Engineer: The target is RelE, the toxin of a bacterial toxin-antitoxin module. Its site combines a helical surface with neighboring loops, and the binder is a nanobody, numbered sequentially along its chain.

Target sequence: MPVMLPVVFSPAARTEFFEAADWYEARGPGLGARFSSDADALVSRIAERPHQFPRIRQEIRRAVLQKFPYALYFRITPQAVHVIACFHASRNPRRWHERA

Starting binder: QVQLQESGGGLVQPGGSLRLSCAASGFIDLLDLMYWVRQAPEKGLEWVSTINLFGGDTYYKDSVKGRFTVSRDNAKNTLYLQMNSLKPEDAAQYYCAADSPRNPRVSEYRGQGTQVTVSS

Predicted starting complex, target first:
Amino acid sequence: MPVMLPVVFSPAARTEFFEAADWYEARGPGLGARFSSDADALVSRIAERPHQFPRIRQEIRRAVLQKFPYALYFRITPQAVHVIACFHASRNPRRWHERA
Amino acid sequence: QVQLQESGGGLVQPGGSLRLSCAASGFIDLLDLMYWVRQAPEKGLEWVSTINLFGGDTYYKDSVKGRFTVSRDNAKNTLYLQMNSLKPEDAAQYYCAADSPRNPRVSEYRGQGTQVTVSS
């Protein structure tokens, strides 16, 4: 039986999301709207099947946007899915975390 | 740590075409977006086109859609702007720029620009 929990962003995650959308919008009108749309689609997928996303640490799960290199980090409680962060995903094959 | 070098500007007649190039070198793995901006005399910088290096999606200012095409050759780390059906209002100094959201306090990288002049 599918159970649709509400998805709630923490204040920090909301701030990170809006900062990312603003960053993209400044580099192309409409780019922030596309970022937001991609994130909304991901939120819908999380709401439908939150356990399909892999745990990365303890009970925190990670879901990556389809068109943008950002991830949503969330945990599941009996009452809600809590999005706790929206960070750059670092999913580029070039391993951006290695600095010269 | 990233250097950008534009080329391909010049003088063309209205309706003509030019292809701008932007060669990128240095620590280019840090880049998420590359884009073109332009500046006409007595005007501010105006955004023209962006390519999202993650996935390759492209975006254009409305007034250039259908006339300009941005593309990238990953093997050569070069960004291109193919400009067709040029109009006098397209005349400007064109700059290539590159950036990433993961270091928002670090300024964008930008080249010195290349001049596009459109006159009959």
């Amino acid at each position: 039986m599918p159970v649709m929990l509400p998805v709630v962003f923490s204040p920090a995650a909301r701030t990170e999301f809006f900062e990312a959308a603003d960053w993209y919008e400044a580099r192309g009108p409409g780019l922030g709207a596309r970022f937001s749309s991609d994130a909304d689609a991901l939120v819908s997928r999380i709401a439908e099947r939150p356990h399909q996303f892999p745990r990365i640490r303890q009970e925190i799960r990670r879901a990556v946007l389809q068109k943008f290199p950002y991830a949503l980090y969330f945990r599941i409680t009996p009452q809600a899915v809590h999005v706790i962060a929206c960070f750059h995903a670092s999913r580029n094959p070039r391993r951006w975390h290695e600095r010269a | 740590q990233v250097q950008l070098q534009e080329s391909g500007g010049g003088l063309v007649q209205p309706g003509g075409s030019l292809r701008l190039s932007c060669a990128a070198s240095g620590f280019i793995d840090l880049l998420d977006l590359m884009y073109w901006v332009r500046q006409a005399p007595e005007k501010g910088l105006e955004w023209v086109s962006t390519i999202n290096l993650f996935g390759g999606d492209t975006y254009y200012k409305d007034s250039v859609k259908g006339r300009f095409t941005v593309s990238r050759d990953n093997a050569k780390n070069t960004l291109y702007l193919q400009m067709n059906s040029l109009k006098p209002e397209d005349a400007a100094q064109y700059y290539c720029a590159a950036d990433s959201p993961r270091n928002p306090r670090v300024s964008e990288y930008r080249g010195q620009g290349t001049q596009v002049t459109v006159s009959s």

Analyst: Every structure and binding effect here is inferred by computation, not observed. Each variant is made from the best design so far, the incumbent, and compared with it.

Engineer: Binder Ile28 in CDR1 has no steady target contact, while Arg102 in CDR3 rests on target His88. True or false: Ile28 to Gln with Arg102 to Tyr would outperform the start.

Analyst: False, it is predicted to underperform badly. No reliable pose emerges, so contacts cannot show which mutation is responsible.

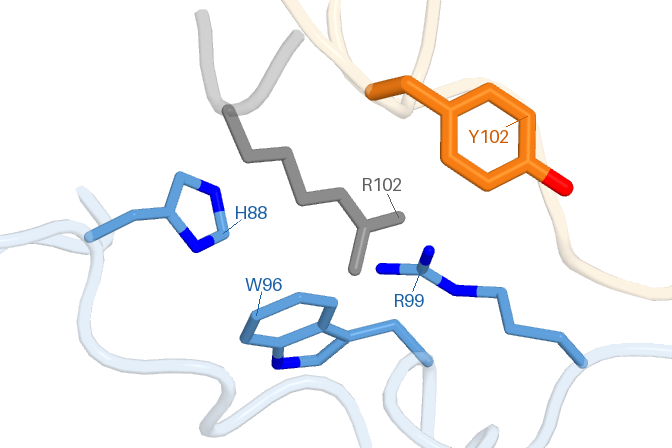
Arg102 to Tyr overlaid on the starting pose, with the old side chain gray, the new orange, and target His88, Trp96 and Arg99 blue. Only one of the repeated predictions is pictured each time, with dashes for its possible hydrogen bonds; only those that persist from model to model count as bonds in the text.

Engineer: Binder Phe54 in CDR2 lies against target Lys67, Phe68 and Pro69. Is Phe54 to Leu, with Ile28 to Pro, tolerated without loss of affinity?

Analyst: No, much predicted affinity is lost, and the pose is uncertain. Leucine may cover that loop less well than a ring, or proline may distort CDR1.

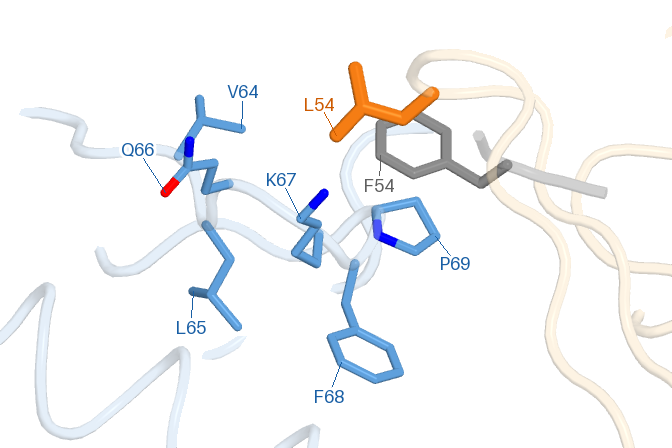
Phe54 to Leu beside target residues Val64 through Pro69.

Engineer: Binder Asp99 in CDR3 touches target Trp23 and forms a salt bridge with Arg27. For Asp99 to Tyr with Phe54 to Ile, which way does binding move?

Analyst: Sharply downward in the prediction, with no dependable pose. Losing the ring at 54 or adding bulk at 99 could each be costly.

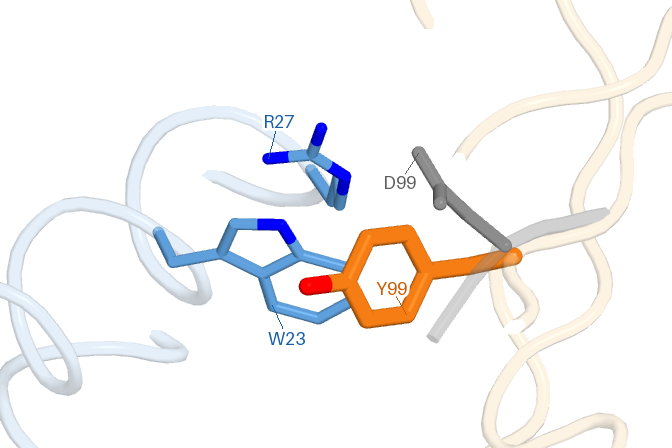
Asp99 to Tyr overlaid on the starting pose, near target Trp23 and Arg27.

Engineer: Binder Ser100 in CDR3 only grazes target Trp23 and His88. What does Ser100 to Tyr do to the interaction?

Analyst: It greatly loosens the modelled interaction. The new contacts are unclear, but this mutation stands alone, suggesting that a large ring fits poorly here.

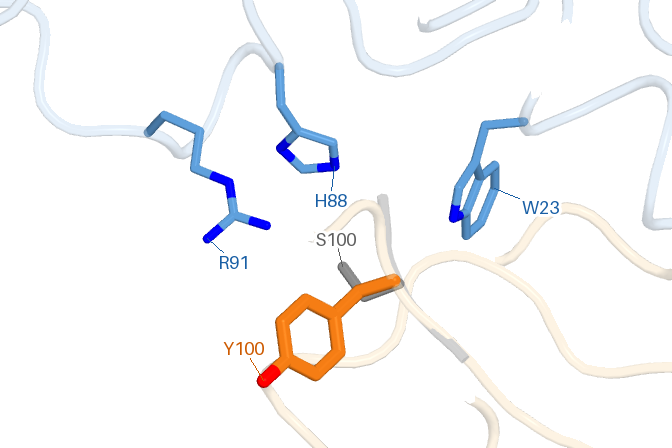
Ser100 to Tyr near target Trp23, His88 and Arg91.

Engineer: In CDR2, Thr50 and Asn52 hydrogen-bond to the target backbone at Arg27 and Lys67, respectively. What happens with Thr50 to Ala and Asn52 to Ser?

Analyst: Binding is expected to deteriorate severely, and the pose is unresolved. Alanine lacks the hydroxyl and serine has a shorter reach than asparagine, so both bonds may be lost.

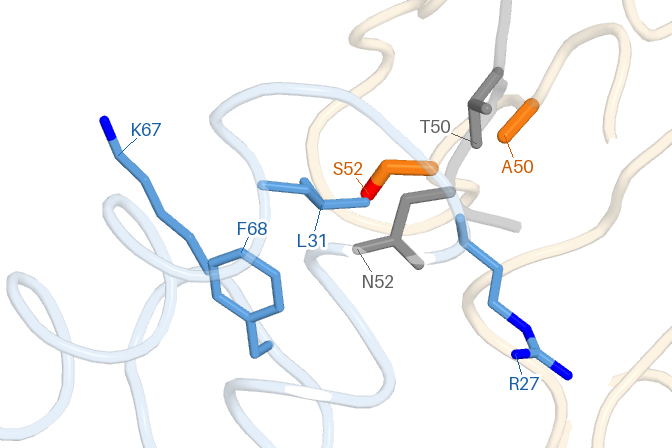
Thr50 to Ala and Asn52 to Ser near target Arg27, Leu31, Lys67 and Phe68.

Engineer: Binder Leu33 in CDR1 nestles against target Trp23, Tyr24 and Arg27. Does Leu33 to Ala, with Arg102 to Gly beside target His88, weaken or strengthen the association?

Analyst: It weakens the predicted association greatly, leaving no trustworthy pose. Both mutations remove packing surface, a plausible cause.

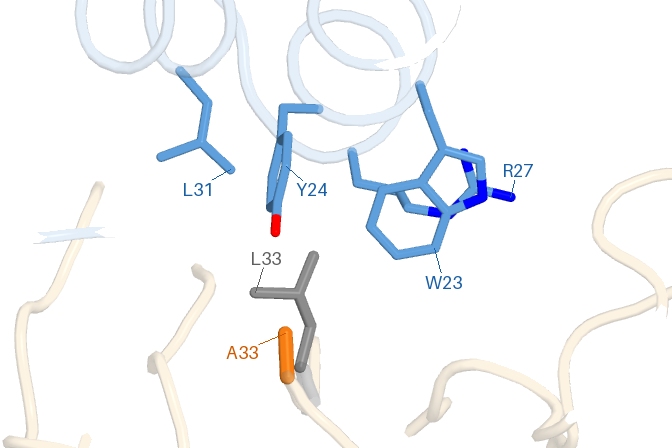
Leu33 to Ala overlaid on the starting pose, near target Trp23, Tyr24, Arg27 and Leu31.

Engineer: Leu30 in CDR1 makes no lasting contact, and Asp57 in CDR2 brushes target Lys67. True or false: Leu30 to Tyr with Asp57 to Tyr would outperform the incumbent.

Analyst: False, its computed binding is far poorer and its placement uncertain. The sparse original contacts explain little, though losing a negative charge near that lysine might matter.

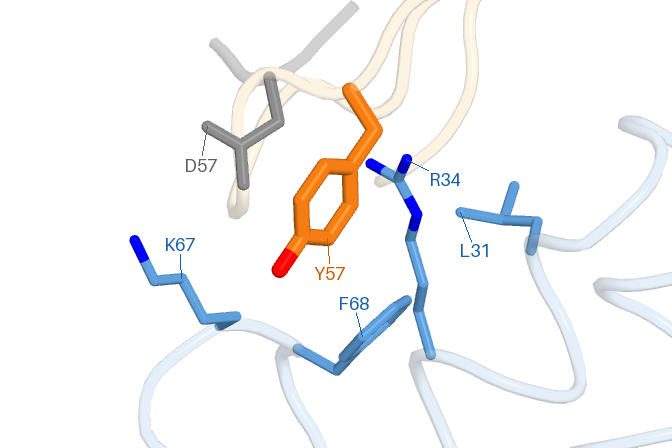
Asp57 to Tyr near target Leu31, Arg34, Lys67 and Phe68.

Engineer: Binder Leu33 meets the target's helical aromatics, and Asn52 bonds to its loop backbone. Is Leu33 to Asp with Asn52 to Trp tolerated?

Analyst: No, predicted affinity falls steeply, without a credible pose. Burying a charge could be expensive, as could replacing a small hydrogen-bonding group with a bulky ring.

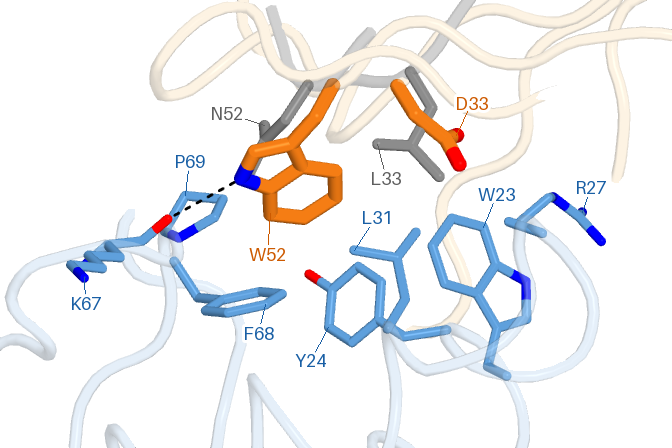
Leu33 to Asp and Asn52 to Trp near target Trp23, Tyr24, Arg27 and Lys67.

Engineer: Binder Asp32 in CDR1 touches and hydrogen-bonds to target His88. In which direction does Asp32 to Gly move binding?

Analyst: Far downward, by prediction, and the pose is unsettled. This lone mutation suggests that the histidine contact matters, although glycine may also loosen CDR1.

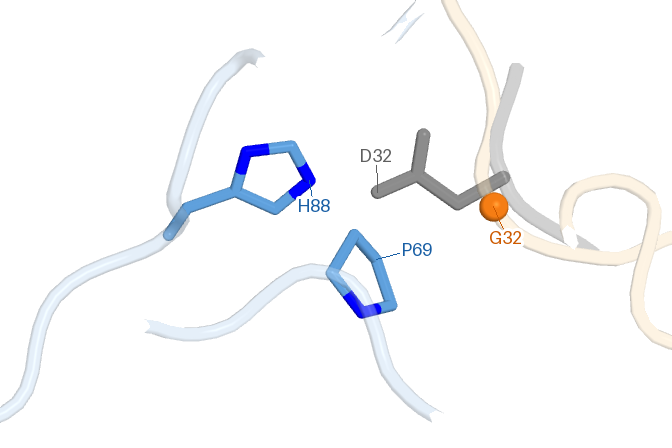
Asp32 to Gly overlaid on the starting pose, near target Pro69 and His88.

Engineer: Binder Phe54 covers target Lys67 through Pro69, while Pro104 in CDR3 has no stable contact. What do Phe54 to Tyr and Pro104 to Arg do to the interaction?

Analyst: They tighten the predicted interaction, and this variant becomes the incumbent. Tyr54 keeps the same packing, while Arg104 sits near target Arg91, a like charge. Those contacts do not explain the gain, and neither mutation can take sole credit.

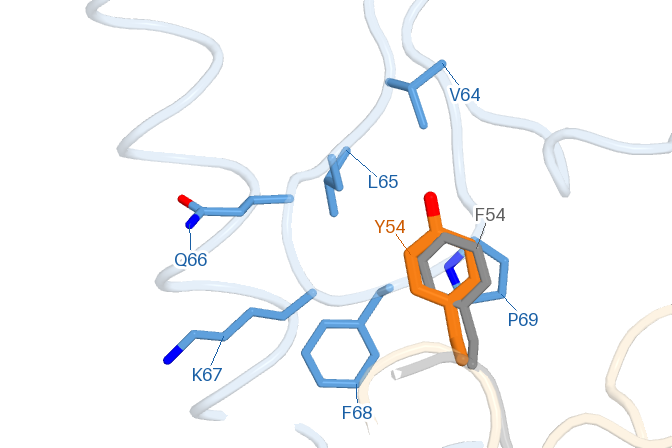
Phe54 to Tyr beside target residues Val64 through Pro69.

Engineer: Binder Arg102 now touches target His88 and hydrogen-bonds to Ser90, with binder Arg104 near target Arg91. What happens with Arg102 to Tyr and Arg104 to Pro?

Analyst: Predicted binding deteriorates heavily. Tyr102 lies against target His88, Ser90 and Arg91 without that hydrogen bond, and Pro104 makes no steady contact. The added packing apparently cannot replace what one or both arginines supply.

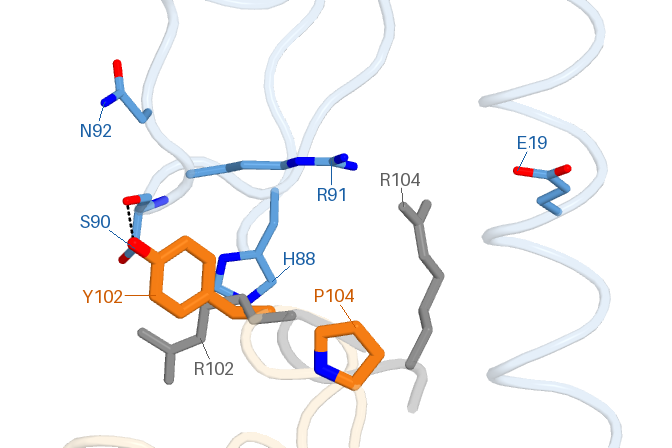
Arg102 to Tyr and Arg104 to Pro near target Glu19, His88, Ser90 and Arg91.

Engineer: In CDR2, Asn52 bonds to the backbone of target Lys67, and Tyr59 leans on target Leu31 and Arg34. Does Asn52 to Arg with Tyr59 to Gln weaken or strengthen the association?

Analyst: It weakens the modelled association drastically, with no clear pose. Arginine may be too long for the backbone bond, and glutamine lacks the ring's packing face.

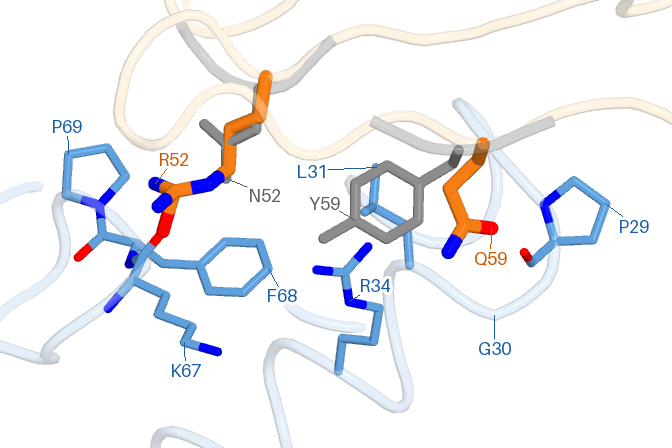
Asn52 to Arg and Tyr59 to Gln near target Leu31, Arg34 and Lys67.

Engineer: Binder Tyr54 covers the target's Lys67 loop, and Asp99 touches target Trp23 while pairing with Arg27. True or false: Tyr54 to Phe with Asp99 to Glu would outperform the incumbent.

Analyst: False, it is predicted to bind far worse, and no firm pose results. Both changes are conservative, but a longer side chain at 99 may fit poorly, or the hydroxyl at 54 may help.

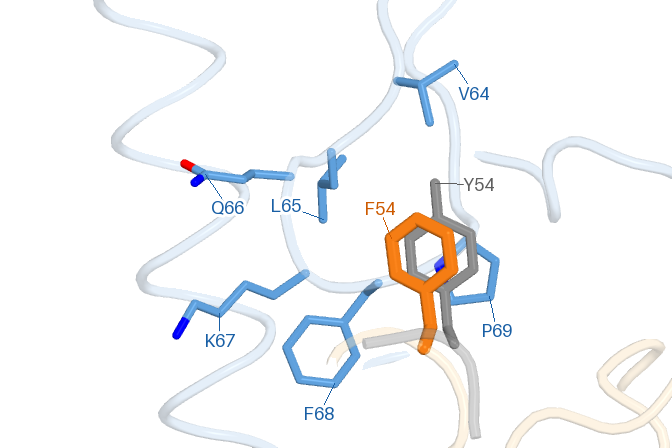
Tyr54 to Phe beside target residues Val64 through Pro69.

Engineer: Binder Pro101 in CDR3 sits against target Trp23, Tyr70 and His88. Is Pro101 to Asp tolerated alongside Tyr54 to Gln at the target's Lys67 loop?

Analyst: No, computed affinity drops sharply, and the placement is unreliable. A carboxylate may suit those aromatic neighbors poorly, and position 54 also loses its ring.

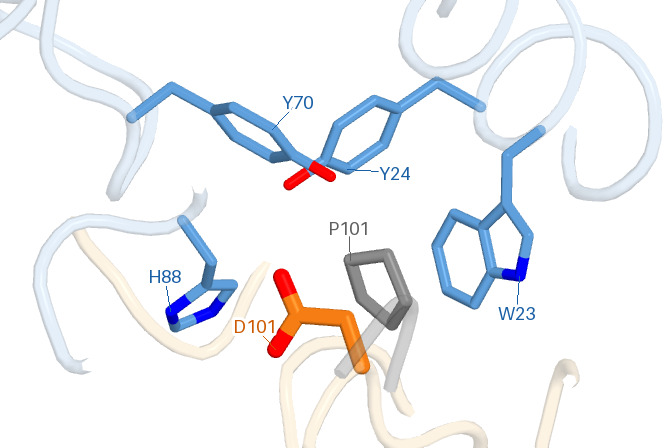
Pro101 to Asp overlaid on the incumbent's pose, near target Trp23, Tyr24, Tyr70 and His88.

Engineer: Binder Tyr54 rests on that same loop, and Ser100 skims target Trp23 and His88. Which way does binding go with Tyr54 to Leu and Ser100 to Ile?

Analyst: Steeply downward in the prediction, without a convincing pose. That fits a preference for an aromatic at 54 and a small residue at 100, though the effects are inseparable here.

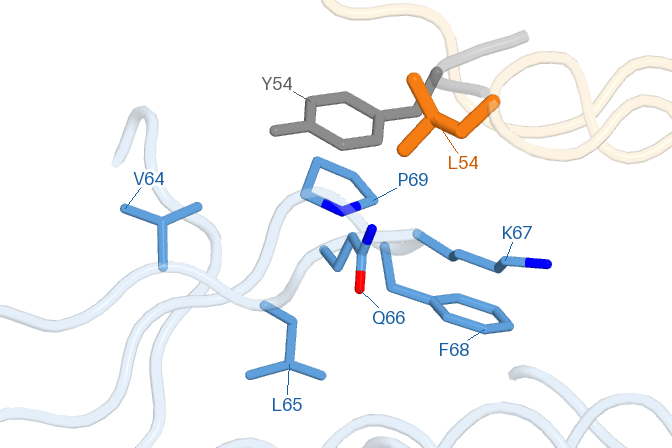
Tyr54 to Leu beside target residues Val64 through Pro69.

Engineer: Binder Tyr54 contacts target Lys67 through Pro69, and Arg102 meets target His88 and Ser90. What does Tyr54 to Phe with Arg102 to Tyr do?

Analyst: It loosens the predicted interaction. Phe54 retains the loop packing, while Tyr102 touches target His88, Ser90 and Arg91 but lacks the hydrogen bond. The loss is smaller than when Tyr102 comes with Pro104, hinting that Arg104 matters more than the hydroxyl at 54.

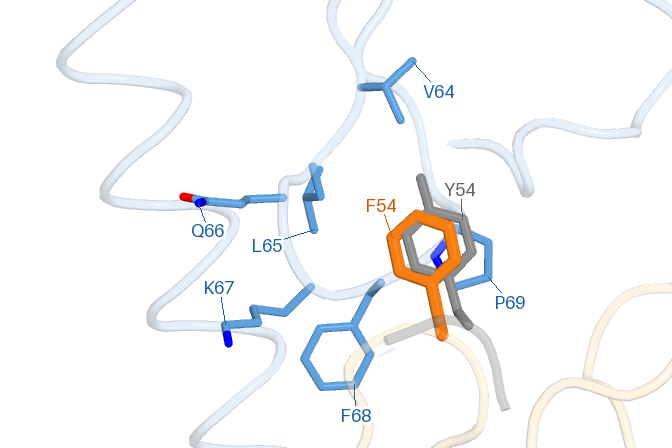
Tyr54 to Phe near target Lys67, Phe68 and Pro69.

Engineer: Binder Gly55 in CDR2 has no persistent target contact. What happens when the binder carries Gly55 to Ser?

Analyst: Binding is predicted to improve, so Ser55 joins Tyr54 and Arg104 in the incumbent. The serine rests against target Lys67, probably adding useful surface and perhaps steadying CDR2.

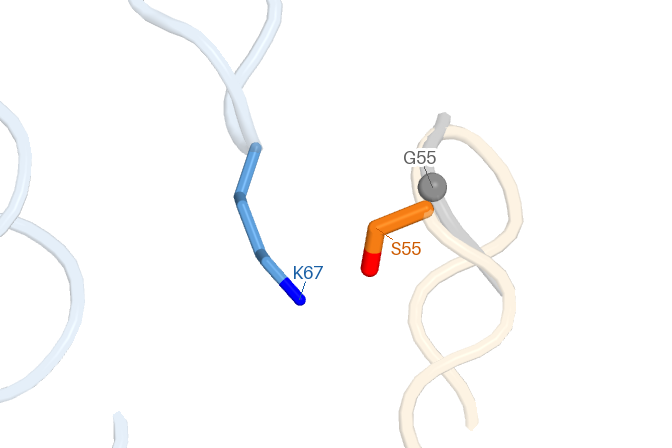
Gly55 to Ser beside target Lys67.

Engineer: Binder Asn52 still bonds to the backbone of target Lys67, while Arg104 now lightly touches target Glu19, Ala20 and Tyr70. Does Asn52 to Tyr with Arg104 to Tyr weaken or strengthen the association?

Analyst: It weakens the computed association severely, leaving the pose in doubt. Every replacement of Asn52 accompanies a large loss, suggesting its backbone bond matters, but each comes with another mutation.

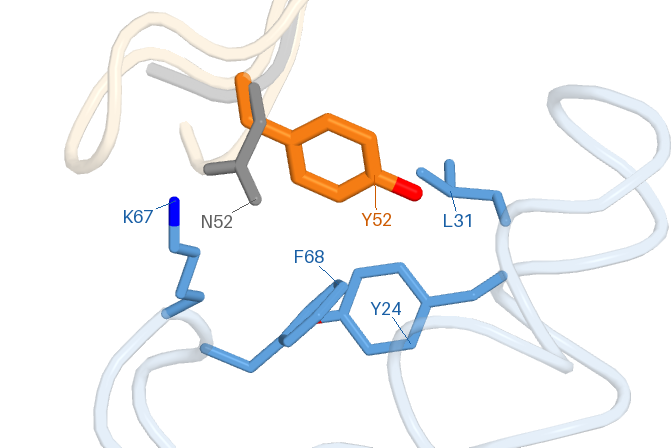
Asn52 to Tyr overlaid on the incumbent's pose, near target Tyr24, Leu31, Lys67 and Phe68.

Engineer: Binder Asp99 contacts target Trp23 and forms the salt bridge with Arg27, while Pro101 meets target Trp23, Tyr70 and His88. True or false: Asp99 to Gly with Pro101 to Gly would outperform the incumbent.

Analyst: True, it is predicted to bind better, and both mutations are kept. Gly99 only grazes target Trp23, and the Gly101 backbone hydrogen-bonds to target Tyr70. The salt bridge disappears, as does a bond from framework Trp47 to the backbone of target Arg27. The glycines may let CDR3 settle into a fit that outweighs those losses.

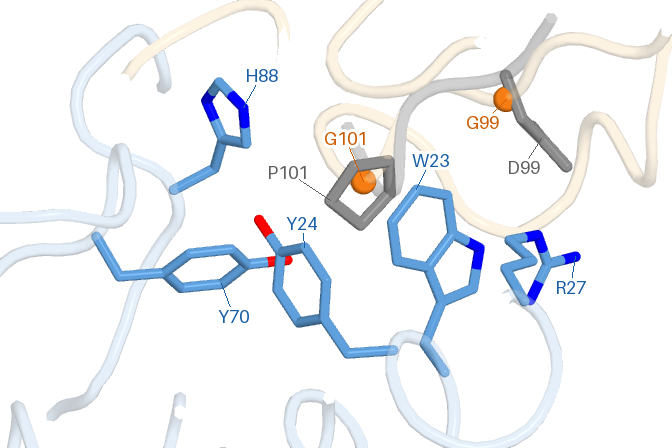
Asp99 to Gly and Pro101 to Gly near target Trp23, Arg27, Tyr70 and His88.

Engineer: Which design ranks highest overall?

Analyst: The one combining Phe54 to Tyr, Gly55 to Ser, Asp99 to Gly, Pro101 to Gly and Pro104 to Arg. Its predicted binding is far better than the start's, with a confidently modelled interface.

Final binder: QVQLQESGGGLVQPGGSLRLSCAASGFIDLLDLMYWVRQAPEKGLEWVSTINLYSGDTYYKDSVKGRFTVSRDNAKNTLYLQMNSLKPEDAAQYYCAAGSGRNRRVSEYRGQGTQVTVSS

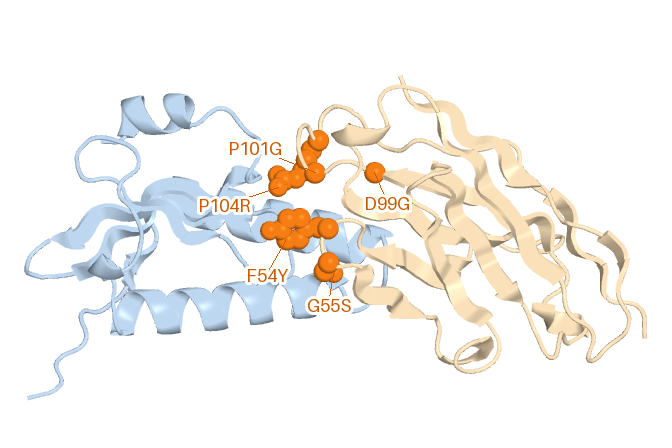
The whole final complex, with the target pale blue, the binder pale orange and side chains that differ from the start as orange spheres.

Engineer: What does this target want from a binder?

Analyst: The predictions favor hydrophobic and aromatic packing along the target from Trp23 to Arg34, supplied by binder Leu33, Tyr35, Trp47 and Tyr59. They also favor compact polar groups: Asp32 for target His88, and Thr50 and Asn52 for the target backbone. At the target's Lys67 loop, the preferred binder has an aromatic at 54, serine at 55, and Asp57 forming a salt bridge with the lysine.

In CDR3, they favor small residues at 99 through 101, followed by arginines at 102 and 104. Arg102 rests on target His88, while Arg104 ends up against target Ala20 and Trp23 and hydrogen-bonds to Tyr70.

The clearest changes to avoid are removing the Asp32 side chain and putting a large ring at 100. Paired mutations also argue, less directly, against replacing binder Leu33, Asn52 or Arg102, losing the ring at 54, or enlarging residue 99.